Biochemist: The target is AcrR, a helix-turn-helix transcriptional regulator from Paracoccaceae. Where does our 80-residue minibinder sit?

Structural biologist: Mainly along one target helix and the loop after it, a surface of hydrophobic side chains among many charged ones.

Biochemist: The target sequence is MTNEPFYIDIGDPAGKQRILREGLRLFAEKGLSATSIRDIAAATGLTNPALYKHFKTKDDLALALFERSYSELLKRLMIAVRSEKGFPQRFKAFIAAYASFFDENSHATMFTTDNLATLWPQASERLKHRTVITVLRELLEEGRTAQLVNREEDINLQLSLVIGTLGQVSRQLYLGSFPGPAVRYVDGVTRILRAGLT

The binder starts as GKPDDDDDDDDWDDDDDDDDSWASFFSASGDVDDDELERILAFLLEEGFLTESEVKEARDNPEMRYIALEIYEYVKKKEA

Structural biologist: Every structure and outcome here is computed, not measured in an assay. Each round is compared with the working design, the best so far, and its swaps are kept only if they improve on it.

Biochemist: The first swap is I67->M, in binder helix 3, where isoleucine rests on target K75, M78 and I79. Is that likely to hurt the interaction?

Structural biologist: Yes, it likely hurts. The model cannot place this variant confidently, so there are no new contacts to read. Perhaps compact, branched isoleucine fits that patch better than flexible methionine.

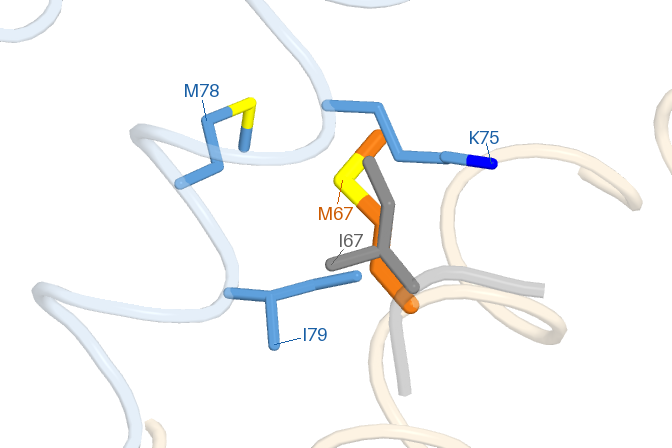
The I67->M swap beside target K75, M78 and I79, with the old side chain gray, the new one orange and target residues blue. These views use one predicted model apiece and draw its polar contacts as dashes; the text goes by what most predictions agree on, which may be fewer bonds.

Biochemist: Take D10->E, D18->G and E54->A. Loop residue D10 grazes target A50, D18 has no steady partner, and E54 in helix 2 forms a salt bridge with target R82 while lying near target E138. Might this variant bind more poorly?

Structural biologist: Yes, poorer binding is expected, again without a reliable pose. Losing the R82 bridge is a plausible cause, but the swaps come together.

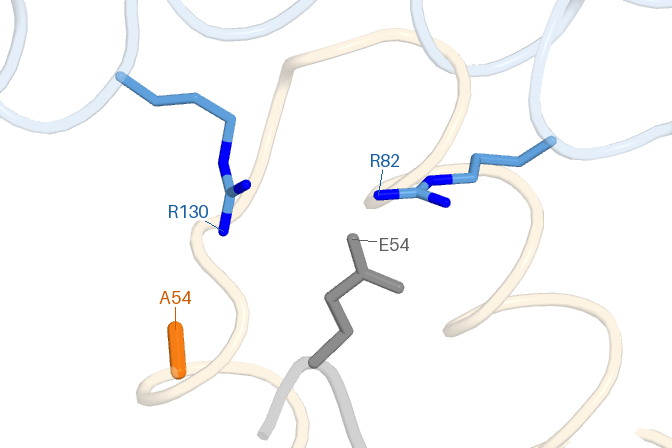
E54->A near target R82 and R130, with the variant laid onto the earlier pose.

Biochemist: D19->S removes a loop aspartate that pairs with target K16. Is binding up, down or flat?

Structural biologist: Flat, by prediction. The binder shifts, and serine just brushes target R126. That salt bridge seems dispensable, and we stay with the starting design.

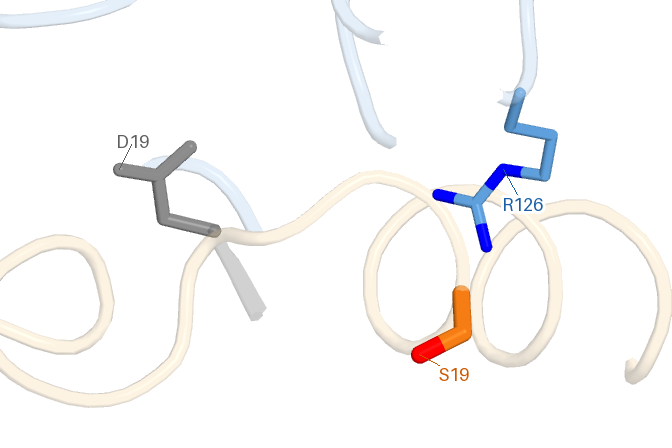
D19->S near target R126, with the old binder laid onto the new pose.

Biochemist: Now S21->T, W22->K and E70->M. In the loop, S21 grazes target D9 and W22 grazes target R126, while E70 in helix 3 lies against target I79. A weaker or stronger partner?

Structural biologist: Stronger, the model suggests, so this becomes the working design. In the shifted pose, T21 and K22 have no steady partners, and M70 rests on target I79. Methionine should suit that hydrophobic neighbor better than a carboxylate, though its effect isn't isolated.

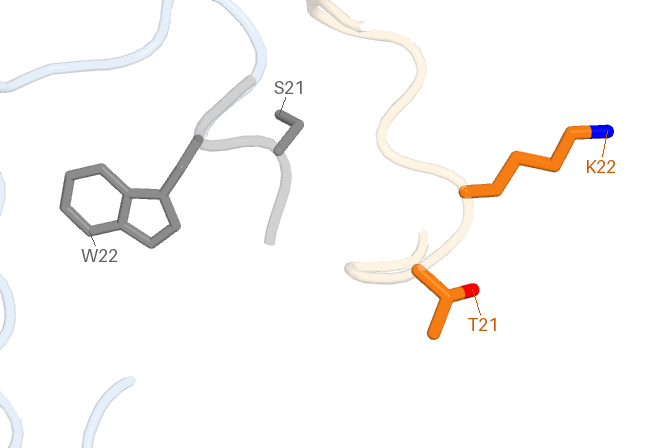
W22->K and S21->T, with the old binder laid onto the new pose and no target residue close enough to draw.

Biochemist: Consider F49->Y, I71->A and K78->R. Loop residue F49 lies against target S83 and K85. In helix 3, I71 touches target I79 and R82, and K78 pairs with target E84. Is the set deleterious?

Structural biologist: No, it is predicted to be highly advantageous, and all three carry forward. Y49 lies along target R82 through K85, with a backbone hydrogen bond to target R90. A71 touches target R82, and R78 keeps the E84 bridge while hydrogen bonding to the target's S83 backbone. As the pose moves, binder L50 and E54 settle against target R82, and binder V75 against S83. Smaller alanine may allow a closer approach, but no single swap can take the credit.

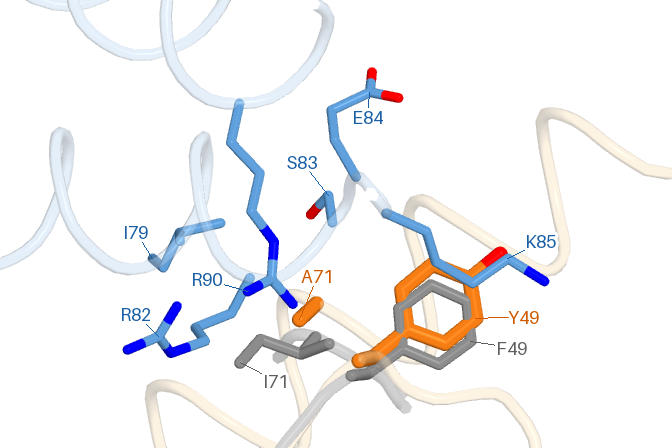
F49->Y and I71->A among target I79, R82, S83, E84, K85 and R90.

Biochemist: Next are D15->L, K22->L and Y66->R. The two loop residues have no steady contacts, and Y66 in helix 3 leans on target K75. Are these likely to hurt?

Structural biologist: Yes, they probably do. None of the new side chains finds a lasting partner, although the shift brings binder M64 against target R130. An aromatic ring can cradle a lysine's chain, whereas arginine may be repelled by target K75.

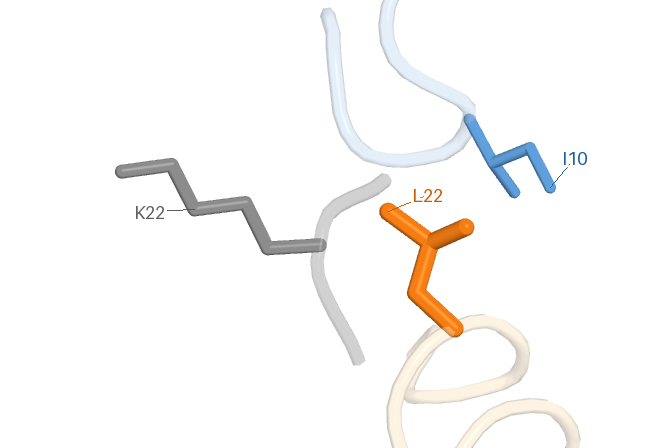
K22->L near target I10, with the old binder laid onto the new pose.

Biochemist: What about D5->H, E54->P and E63->W? D5 has no steady partner, E54 lies against and bridges to target R82, and E63 in helix 3 pairs with target R126. Might binding be poorer?

Structural biologist: Yes, far poorer binding is expected. H5 stays free, P54 only grazes target R82, and W63 lies on target L74, K75 and M78 in a changed pose. The new packing apparently cannot offset the lost salt bridges, and proline may also distort helix 2.

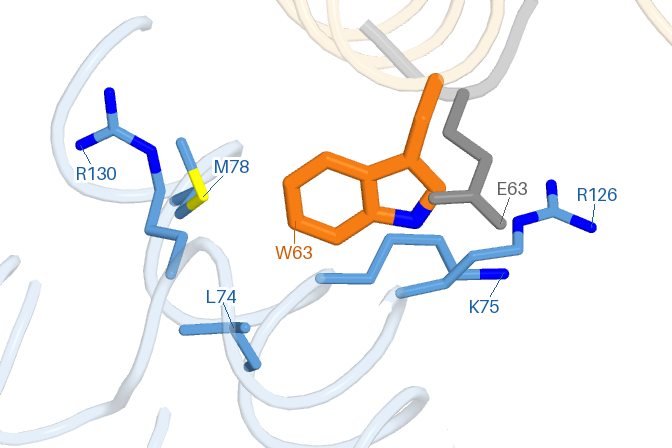
E63->W among target L74, K75, M78, R126 and R130.

Biochemist: D16->P changes a loop residue that skims target G11 and D12. Up, down or flat?

Structural biologist: Predicted flat, so it isn't kept. The pose moves and proline makes no steady contact, suggesting that the aspartate contributes little.

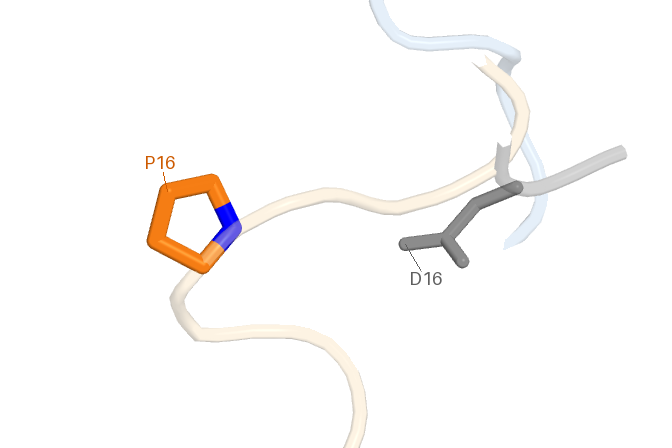
D16->P, with the old binder laid onto the new pose and no target residue near enough to show.

Biochemist: Suppose D16->P comes with W12->L and K22->E, all in that loop. W12 rests on target K53, D16 skims target G11 and D12, and K22 has no steady partner. Weaker or stronger?

Structural biologist: Apparently neither, in the model, and the working design stands. The pose shifts, L12 only brushes target K53, and P16 and E22 hold nothing steadily. This stretch seems tolerant, even of a charge reversal.

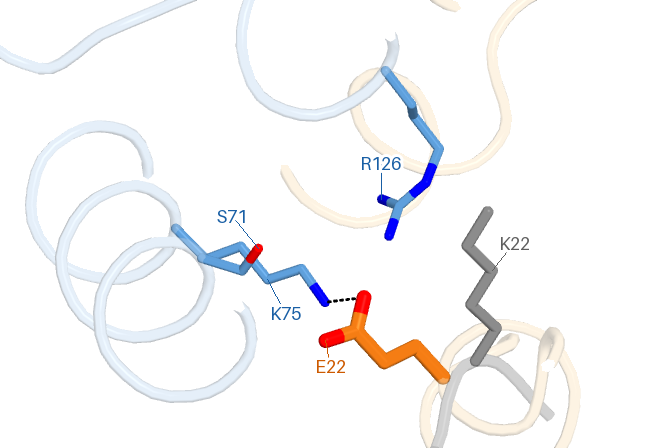
K22->E with target S71, K75 and R126.

Biochemist: Then E47->D, E57->A and M64->Q. E47 in helix 1 has a salt bridge and a backbone hydrogen bond with target K85. E57 in helix 2 pairs with target R130, and M64 in helix 3 rests on target M78. Deleterious?

Structural biologist: Yes, severely, by prediction. The binder moves, D47 keeps only the hydrogen bond, A57 has no steady contact, and Q64 merely grazes target M78 and R130. Aspartate may be too short for the bridge and glutamine too polar for M78, but the losses can't be separated.

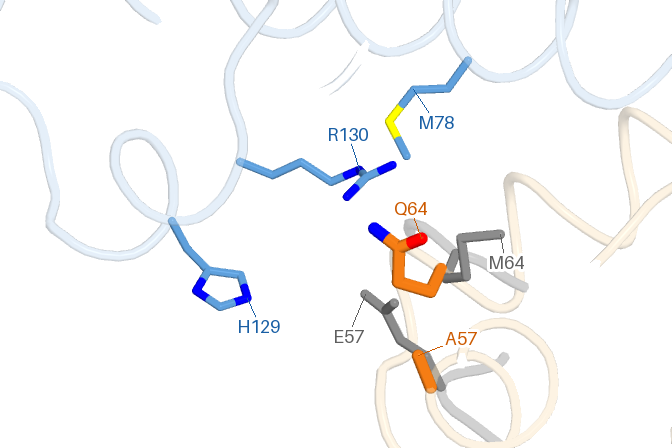
M64->Q and E57->A near target M78, H129 and R130.

Biochemist: T21->D adds charge at a loop position with no steady target contact. Is it likely to hurt?

Structural biologist: No, the interaction probably stays about the same, and T21 remains. Despite a shift in pose, aspartate finds no partner either, which may explain the indifference.

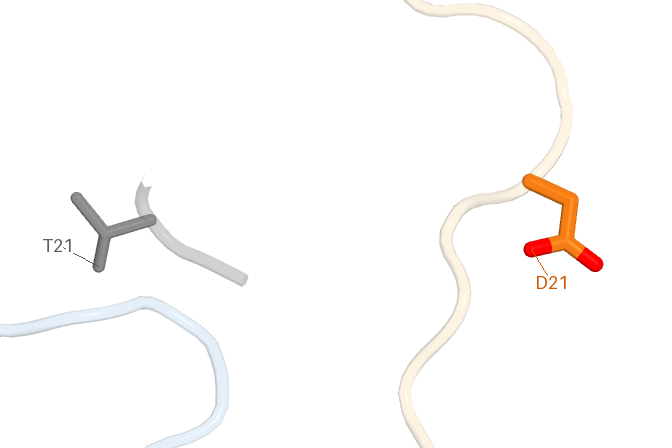
T21->D, with the old binder laid onto the new pose and no target residue within drawing range.

Biochemist: Take E57->F, M70->F and Y74->I. E57 bridges to target R130, M70 rests on target I79, and Y74 in helix 3 grazes target S83. Might this bind more poorly?

Structural biologist: Yes, much poorer binding is expected. F57 has no steady partner, F70 stays on target I79, and I74 meets target S83, as does binder A71. But binder E54 stops packing against target R82, and binder M64 leaves target M78. The missing R130 bridge or the rigid ring at 70 may unseat the helices.

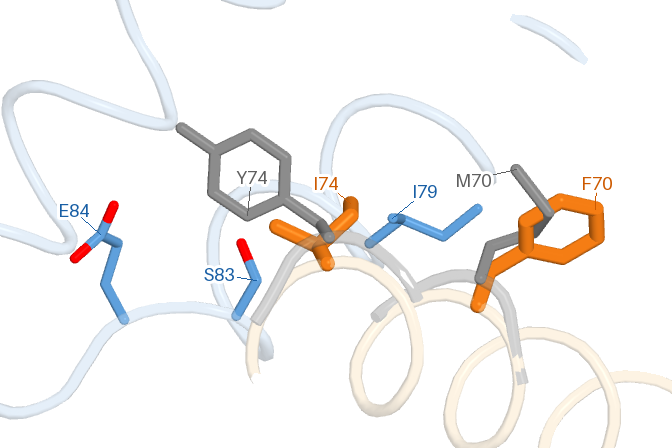
Y74->I and M70->F beside target I79, S83 and E84.

Biochemist: Now K22->M, I67->T and Y74->F. K22 is unpartnered, I67 sits on target K75, M78 and I79, and Y74 skims target S83. Up, down or flat?

Structural biologist: Down, the prediction says. In the new pose, M22 reaches target R126, F74 meets target I79, and T67 touches target M78, I79 and R82 but leaves K75. Threonine keeps the branching yet puts a hydroxyl on a hydrophobic patch, which could be the cost.

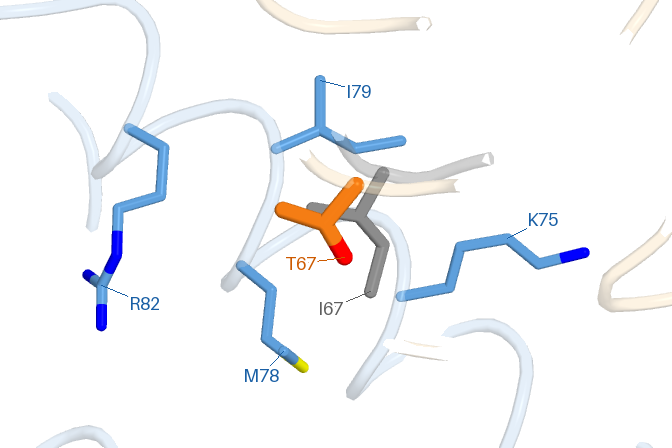
I67->T against target K75, M78, I79 and R82.

Biochemist: How about D10->A, I67->L and A71->V? D10 now lies against and bridges to target K53, I67 covers target K75, M78 and I79, and A71 touches target R82. Weaker or stronger?

Structural biologist: Far weaker, it appears from the model. A10 loses its partner, L67 keeps only target M78 and I79, and V71 touches target I79 and R82. Binder E63 settles against target R126, but binder M64 comes off M78. Leucine's different shape and valine's bulk may displace helix 3, and the lost bridge could contribute.

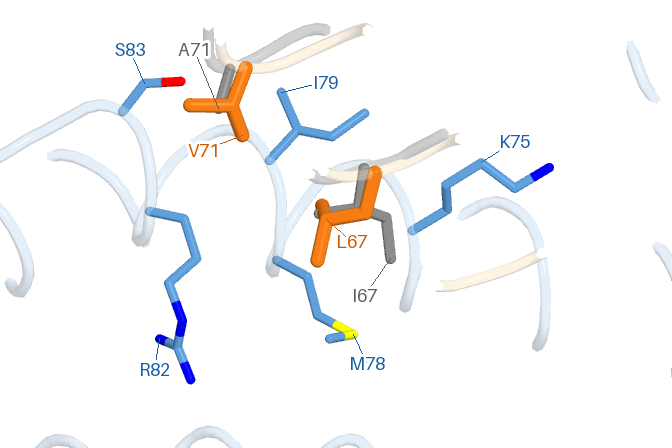
I67->L and A71->V along target K75, M78, I79, R82 and S83.

Biochemist: Consider D13->H, F25->L and R78->Q. The two loop residues lack steady contacts, while R78 engages target E84 and the S83 backbone. Is that deleterious?

Structural biologist: Yes, it is predicted to be. The pose shifts, H13 brushes target K56 and L25 meets target R68, but Q78 holds nothing steadily. Shorter, uncharged glutamine cannot form the E84 salt bridge, which is the likeliest explanation.

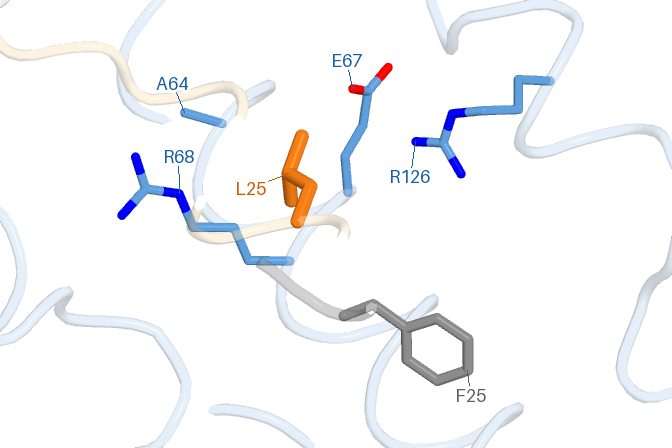
F25->L near target A64, E67, R68 and R126, with the old binder laid onto the new pose.

Biochemist: Y74->K replaces the tyrosine that grazes target S83. Is it likely to hurt?

Structural biologist: No, it should actually help, and it joins the working design. K74 lies against target S83. With the shift, binder A71 also meets S83, and binder F25 reaches target E67 and S71. Lysine's charge may suit nearby target E84, though no salt bridge appears. Touching S83 is probably not the whole story, since I74 does that in a variant that fares poorly.

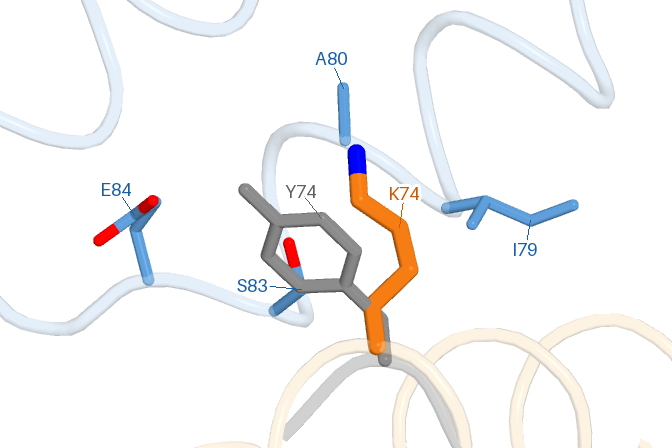
Y74->K beside target I79, A80, S83 and E84.

Biochemist: Which design is best overall?

Structural biologist: That one, carrying S21->T, W22->K, F49->Y, E70->M, I71->A, Y74->K and K78->R. It has a confidently modelled interface and is predicted to bind far better than the start.

Its sequence is GKPDDDDDDDDWDDDDDDDDTKASFFSASGDVDDDELERILAFLLEEGYLTESEVKEARDNPEMRYIALMAYEKVKKREA

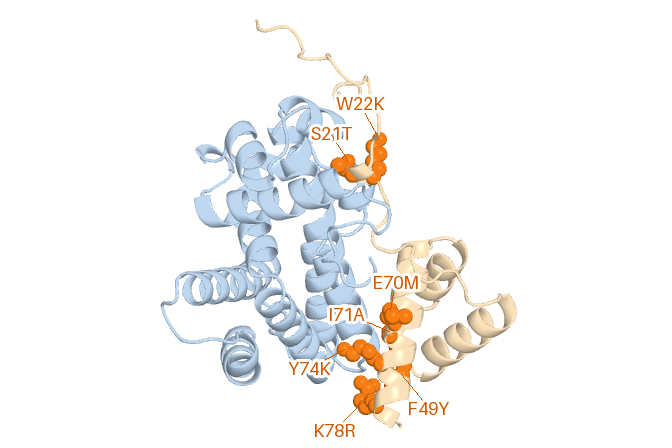
The whole final complex, with the target pale blue, the binder pale orange and side chains that differ from the start as orange spheres.

Biochemist: So what does this target want from a binder?

Structural biologist: The predictions favor a hydrophobic center ringed by complementary charges. Binder M64, I67 and M70 cover target M78 and I79, with aromatic Y66 on target K75. Binder Y49 and a small A71 fit around target R82 and S83. Glutamates at binder 47, 54, 57 and 63 meet target K85, R82, R130 and R126, while binder R78 pairs with target E84 and K74 rests on target S83.

They disfavor giving up those salt bridges, putting polar groups in the center, or replacing I67 even with similar hydrophobic residues, although most of that evidence comes from combined swaps. The tested changes at binder loop positions 12, 16, 19 and 21 seem to matter little.